# Mutating a minibinder against a bacterial GFA family protein

The target is a GFA family protein from bacteria.

Target sequence: MSRFPLEGGCHCGAVRYVLHKPALSVQHCHCERCRKMTGCMFGTGAVVQRDGVTITGEGNLTAYRSSATFPEMFCKTCGCHLFAYEDSEPTLMYVSAATLDGGAHPGHPPDKESHVYMRSKAQWDRTADDLIKYSTTSPDEIITGLQKAELLDRQ

Starting binder sequence: GFPFLFGLEHLDPDERIDTLELLRELSEEYGFPEIAARAAEAIENPDDPAVIERARKTTIRILRGN

The two are predicted to dock like this:
Amino acid sequence: MSRFPLEGGCHCGAVRYVLHKPALSVQHCHCERCRKMTGCMFGTGAVVQRDGVTITGEGNLTAYRSSATFPEMFCKTCGCHLFAYEDSEPTLMYVSAATLDGGAHPGHPPDKESHVYMRSKAQWDRTADDLIKYSTTSPDEIITGLQKAELLDRQ
Amino acid sequence: GFPFLFGLEHLDPDERIDTLELLRELSEEYGFPEIAARAAEAIENPDDPAVIERARKTTIRILRGN
């Protein structure tokens, strides 16, 4: 259980943030891109409400755009990966959850943490926790959207 | 609100194909043949940004109830 607000930032201190609200979910992503962007066995992204994050030192962020719509944000001084945005979801953003000071828990519900893209995990990764593990993305989000659309269509 | 869709263009082609197969299968099961057809096109053209974007836009439009 974490007490809010939480603070985090890059290693050199040039970029800091305050997380005012609990994360909505956390994904440990094993996809090829996440491994190569972080240099780690997987990347850990917390989905947060954009209006719950205050950033100091934004001028020290630099973007890597491997695509037109999903900038990955790094500290240009120390190289720490801090945030990602998705242009079509302006109320949300991703925070690299490992950058929270003291390794604080980002506050997400216990059932909202998972491993995704296990099909692409490093061959020598020894992840052995009891979290749900998906080969690709979580089917629950697709199913929920389709069920809602099905109900509206019957009207 | 459909986070599974914003990652498609960032995936390697093999990852993208497998994710689109999941979308196609579920869309057929729930009776949304337009989503399934766009996913199938994207599976056949996994490196074509325009085809991937069409699949995303069609899916978002239908799931939002527009």
């Amino acid at each position: 259980m974490s007490r809010f607000p939480l603070e985090g930032g890059c290693h050199c201190g040039a970029v800091r943030y305050v997380l005012h609200k609990p994360a909505l979910s956390v994904q440990h992503c094993h996809c090829e891109r996440c491994r190569k962007m972080t240099g780690c066995m997987f990347g850990t992204g917390a989905v947060v409400q954009r209006d719950g994050v205050t950033i100091t030192g934004e001028g020290n962020l630099t973007a890597y755009r491997s695509s037109a719509t999903f900038p990955e944000m790094f500290c240009k001084t120390c190289g720490c990966h801090l945030f990602a945005y998705e242009d079509s979801e302006p109320t949300l953003m991703y925070v690299s959850a490992a950058t929270l000071d003291g390794g604080a828990h980002p506050g997400h519900p216990p059932d909202k943490e998972s491993h995704v893209y296990m099909r692409s995990k490093a061959q020598w990764d020894r992840t052995a926790d009891d979290l749900i593990k998906y080969s690709t993305t979580s089917p629950d989000e697709i199913i929920t959207g389709l069920q809602k659309a099905e109900l509206l269509d019957r009207q | 609100g459909f986070p599974f869709l914003f990652g498609l263009e960032h995936l390697d082609p093999d990852e993208r194909i497998d994710t689109l197969e999941l979308l196609r299968e579920l869309s057929e099961e729930y009776g949304f043949p337009e989503i399934a057809a766009r996913a199938a096109e994207a599976i056949e053209n996994p490196d074509d940004p325009a085809v991937i974007e069409r699949a995303r836009k069609t899916t978002i439009r239908i799931l939002r109830g527009n």

All structures and binding effects here are predictions from modelled interfaces, not measurements.

## 1. F4→K/L11→W

F4→K/L11→W is predicted to weaken binding greatly. In the parent, F4 in helix 1 grazes target T137 and E141, while L11 in the following loop rests against target C31 and Y117. Tryptophan may be too bulky there, but the candidate has no reliable pose, so neither mutation can be singled out.

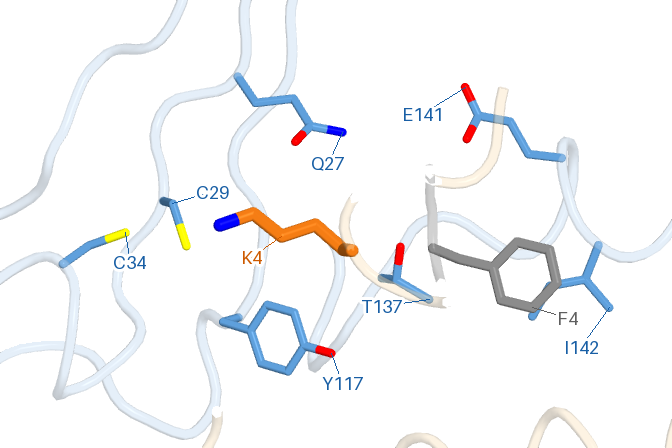
F4→K near target T137, E141 and I142, with the old side chain gray, the new one orange and target residues blue. Only one of the repeated predictions is pictured each time, with dashes for its possible hydrogen bonds; the text counts only contacts that most of the models share.

## 2. L26→M/Y30→L

With L26→M/Y30→L, predicted affinity decreases sharply. Both positions lie in helix 2 and face a target helix, L26 meeting its I142 and I143, and Y30 its L146 and Q147. The replacements are hydrophobic, so shape may matter as well as greasiness, though the model cannot place this candidate with confidence.

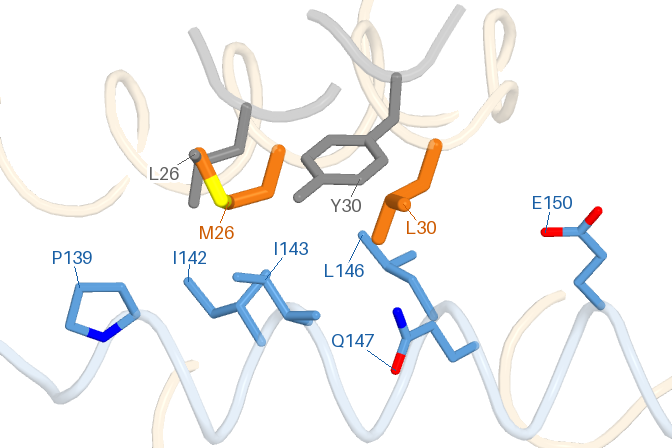
L26→M/Y30→L beside target I142, I143, L146 and Q147.

## 3. F4→Y/H10→A

The modelled interaction gets stronger with F4→Y/H10→A, both in helix 1. Y4 packs against target E141, which phenylalanine only brushed. A10 sits against target R33 and S66, giving up the histidine's hydrogen bonds to R33 and S67 and its contact with F70. Binder E9 also loses its hydrogen bonds to target S67 and T69. Better packing at position 4 may outweigh these losses. This candidate becomes the parent.

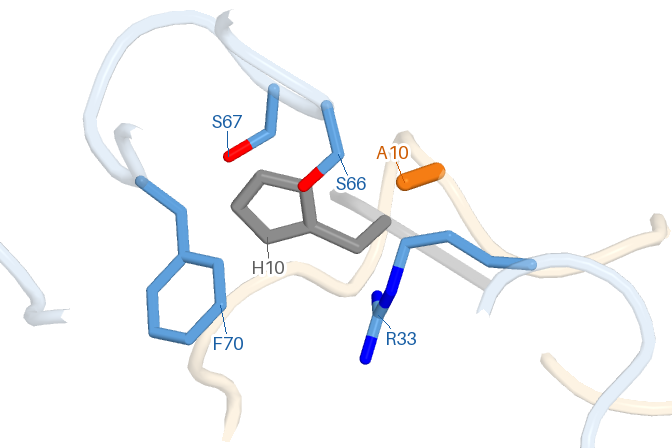
H10→A beside target R33, S66, S67 and F70.

## 4. L11→F/R56→E

The predicted effect of L11→F/R56→E is negative. F11 keeps the loop's contacts with target C31 and Y117 and adds R33. In helix 4, however, R56 lay against target T69 and formed a salt bridge with E86, whereas E56 makes no lasting contact. Reversing the charge near an acidic residue is a plausible cost, even though binder R64 picks up a bridge to target E86.

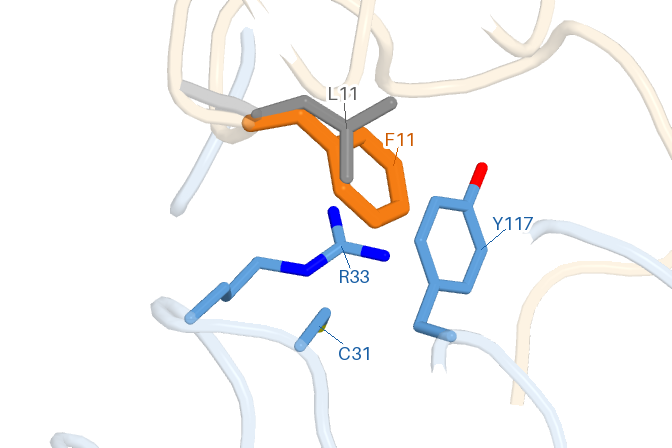
L11→F among target C31, R33 and Y117.

## 5. A10→R/T19→M

A10→R/T19→M is predicted to destabilize the complex. R10 reaches target F70 and forms a salt bridge with E72, and binder E9 regains its hydrogen bonds. In helix 2, M19 trades the threonine's hydrogen bond to target Y117 for packing against T137 and I142, while binder L11 slips off target C31. The new contacts apparently do not make up for the old.

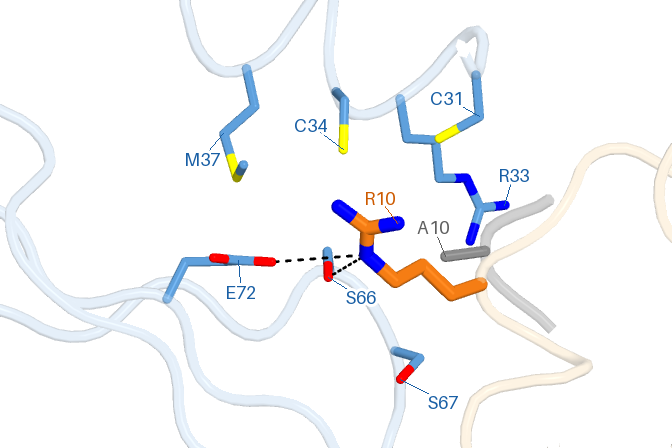
A10→R with target R33, S66, S67 and E72.

## 6. A10→H/D12→T

Predicted affinity is essentially unchanged by A10→H/D12→T, so the parent stays. H10 hydrogen-bonds to target R33, S66 and S67. In the loop, T12 still touches target E32 but removes the aspartate's like-charge pairing with it. Both look helpful, though binder L11 loses target C31. The tie hints that alanine was not the main gain in candidate 3, but the second mutation clouds that comparison.

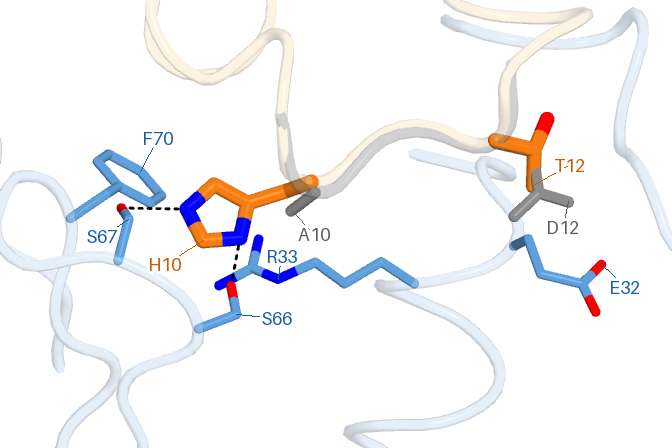
A10→H/D12→T beside target E32, R33, S66 and S67.

## 7. A10→T/E15→I

For A10→T/E15→I, the modelled interaction gets weaker. T10 makes only glancing contact with target R33 and S66. In helix 2, the parent's E15 hydrogen-bonds to target S120 and the backbone of E32. Isoleucine can pack against target Y117, R119 and S120 but cannot make those bonds. Binder E9, L11 and D12 also lose contacts, suggesting that this whole stretch loosens.

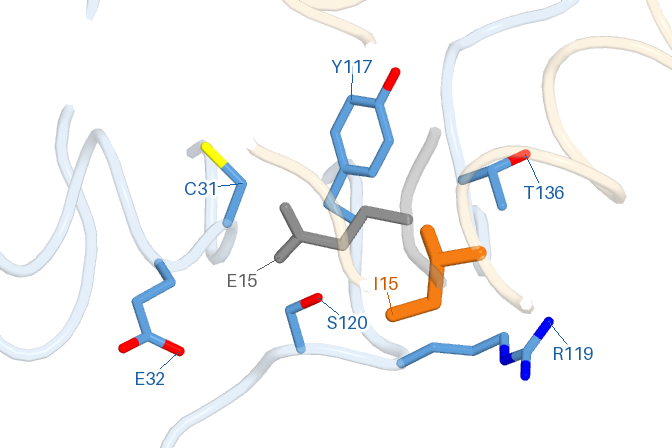
I15 from E15→I near target E32, Y117, R119 and S120.

## 8. E15→L/F32→Y

Predicted affinity decreases steeply with E15→L/F32→Y, and no dependable pose emerges. Leucine again removes the hydrogen-bonding group at position 15. F32, in the loop after helix 2, normally lies against target L146, A149 and E150, where an added hydroxyl might be hard to accommodate. Either mutation could be responsible.

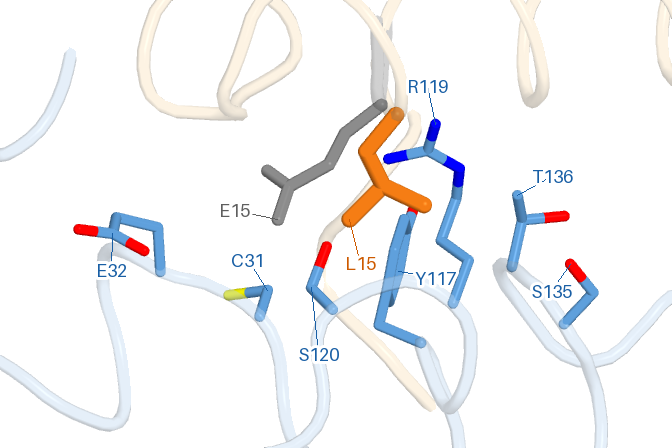
E15→L, with the candidate laid onto the parent's pose, near target E32, Y117 and S120.

## 9. D12→H/L63→M

D12→H/L63→M has a neutral predicted effect and is not kept. H12 removes the like charge beside target E32 but hardly touches that residue. In helix 4, M63 preserves the leucine's contacts with target G145 and L146 and extends to I142. Once again, a candidate that relieves the apparent repulsion at position 12 shows no net benefit.

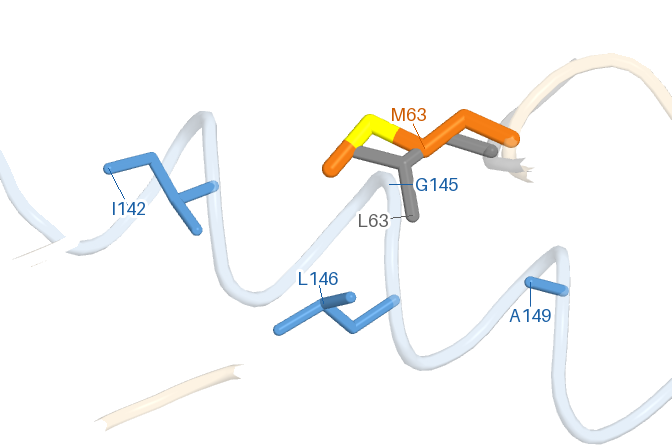
L63→M against target I142, G145 and L146.

## 10. P3→G/T19→E

P3→G/T19→E is predicted to destabilize the complex severely. Near the start of helix 1, glycine is as marginal a contact as proline was, and E19 retains the hydrogen bond to target Y117 while adding T137. The losses appear elsewhere: binder D12 leaves target E32, E15 stops packing against S120, and R56 loses its bridge to E86. Glycine's flexibility could contribute, but the contacts hardly explain so large a drop.

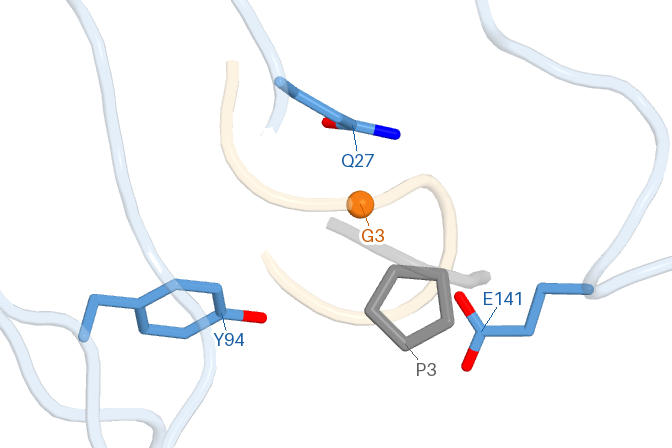
P3→G near target Q27, Y94 and E141.

## 11. L11→I/L63→Y

The modelled interaction gets much weaker with L11→I/L63→Y. Y63 keeps target G145 and L146 and hydrogen-bonds to the backbone of I142. I11, however, loses target C31 and scarcely reaches Y117, while its neighbours A10 and D12 lose target R33 and E32, respectively. Isoleucine branches closer to the backbone than leucine and may fit this loop poorly, although a cost from tyrosine cannot be excluded.

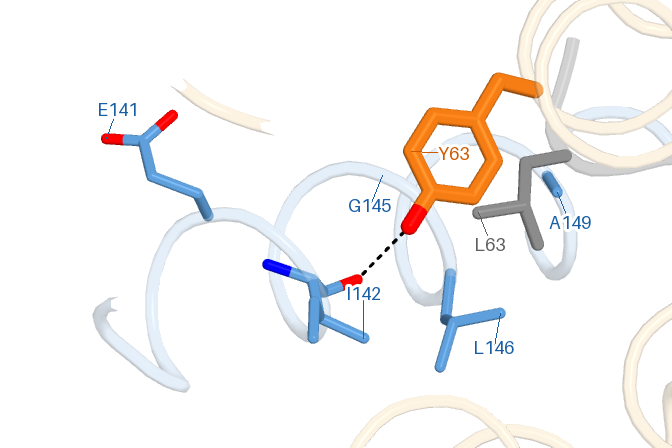
L63→Y beside target I142, G145 and L146.

## 12. A10→N/Y30→N

A10→N/Y30→N is predicted to weaken binding. N10 makes hydrogen bonds with target R33, S66 and S67. N30 retains only target L146, whereas the tyrosine also covered I143 and Q147. A small polar side chain is a poor cover for that largely hydrophobic surface, which probably outweighs any gain at position 10.

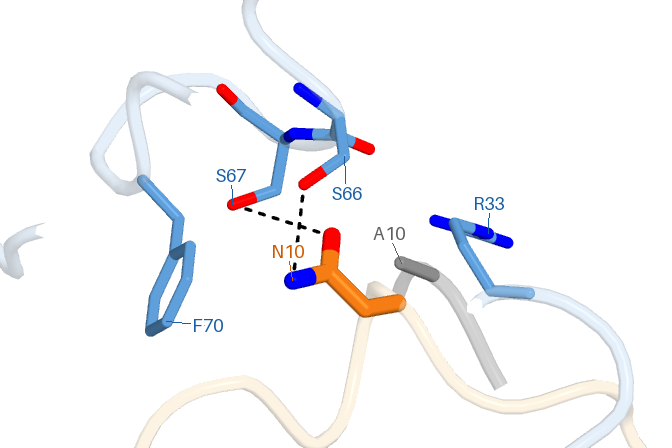
A10→N among target R33, S66 and S67.

## 13. P3→D/T19→N

The predicted effect is negative for P3→D/T19→N, and the binder shifts on the target. D3 hydrogen-bonds to target T69 but puts its charge beside E86. N19 keeps the bond to target Y117 and adds others to T136 and T137. In the new pose, binder A10 loses target S66 and L11 loses C31, so the extra bonds seem to come at the expense of the existing fit.

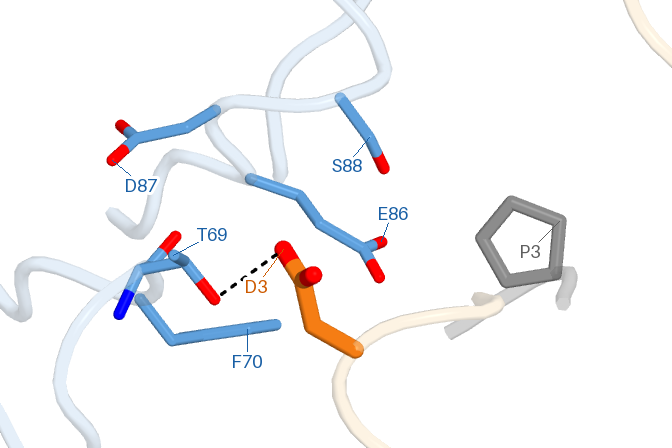
P3→D, with the parent laid onto the new pose, near target T69, F70 and E86.

## 14. P3→Y/G7→M

Predicted affinity increases with P3→Y/G7→M. Both helix 1 positions previously made little contact. Y3 now packs against target C29, F70 and Y94 and hydrogen-bonds to R33, while M7 lies against R33 and F70. Binder Y4, F6 and L23 also gain contacts, although R56 loses its salt bridge. The larger side chains seem to fill unused space, and methionine should suit a helix better than glycine. Both mutations are carried forward.

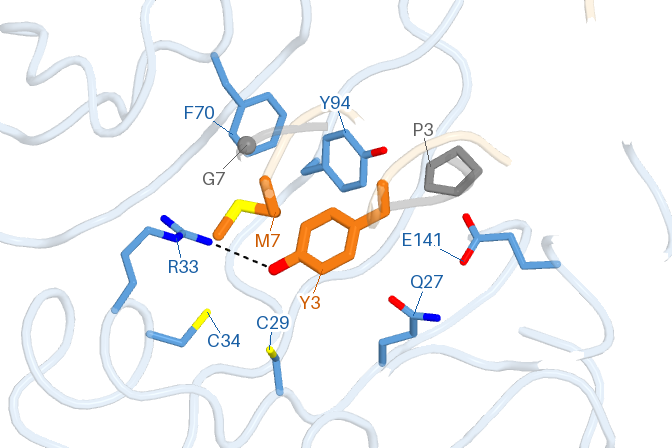
P3→Y/G7→M against target C29, R33, F70 and Y94.

## 15. I60→L/L63→M

I60→L/L63→M, both in helix 4, is predicted to stabilize the complex. Position 60 makes no persistent target contact with either side chain, and M63 meets target G145 and L146 just as leucine did. Binder Y30 even loses target Q147, so the contacts do not explain the gain. Leucine's greater helix propensity might help, but neither mutation is tested alone. This is the new parent.

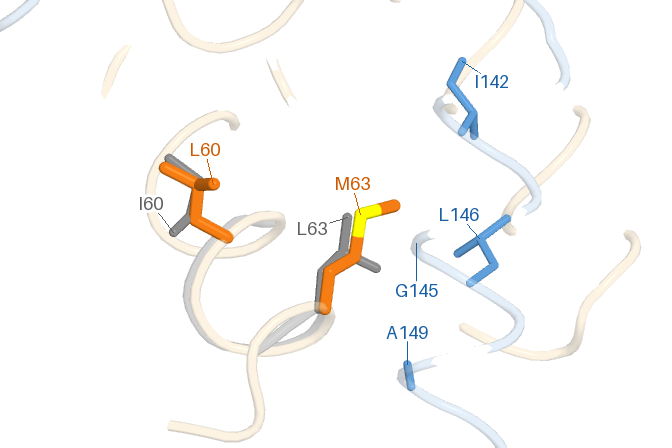
I60→L/L63→M with target I142, G145, L146 and A149.

## 16. Y3→F/E15→W

Y3→F/E15→W is predicted to weaken binding drastically, leaving no trustworthy pose. Phenylalanine lacks the hydroxyl available for bonding to target R33. Tryptophan puts a large ring where glutamate bonded to target S120 and the E32 backbone. The result fits the earlier losses at position 15, without showing what the Y3 hydroxyl is worth.

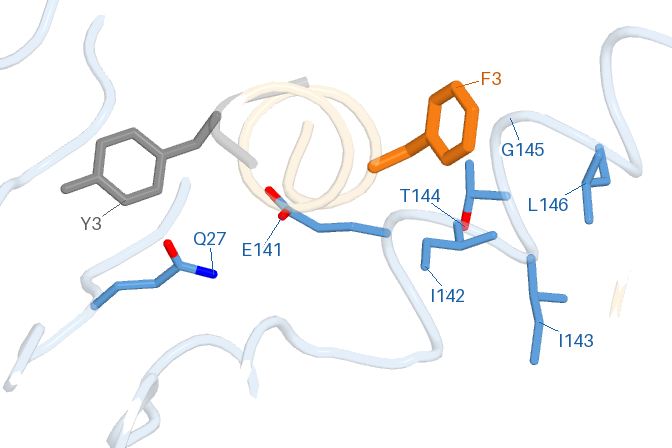
Y3→F, with the candidate laid onto the parent's pose, alongside target Q27, E141 and I142.

## What the predictions favor

The best design is candidate 15, carrying P3→Y/F4→Y/G7→M/H10→A/I60→L/L63→M. Its interface is modelled with confidence, and its predicted binding is much stronger than the starting binder's.

Final sequence: GFYYLFMLEALDPDERIDTLELLRELSEEYGFPEIAARAAEAIENPDDPAVIERARKTTLRIMRGN

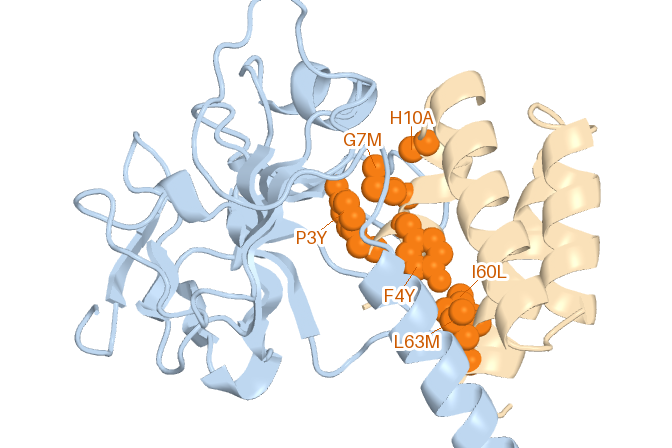
The final complex, with the target pale blue, the binder pale orange and the mutated side chains as orange spheres.

Because mutations come in pairs, individual preferences remain inferences. In helix 1, the predictions favor substantial side chains: Y3 against target C29, F70 and Y94, M7 against C31 and R33, and Y4 against T137, E141 and I142. Alanine suffices at binder position 10, where extra hydrogen bonds bring no evident advantage.

The middle of the interface appears more exacting. It favors binder L11 against target C31 and Y117, E15 bonding to target S120 and the E32 backbone, and a small polar T19 bonding to target Y117. Every candidate that replaces one of these fares worse. Binder D14 and D18 complement target R119, and binder R64 pairs with target E89.

Along the target helix from P139 to E150, the models favor broad hydrophobic cover from binder L22, L23, L26, Y30, F32 and M63. They argue against shrinking Y30, putting hydrophobic residues at position 15, placing acidic side chains near target E86, and adding polar contacts at the expense of established packing.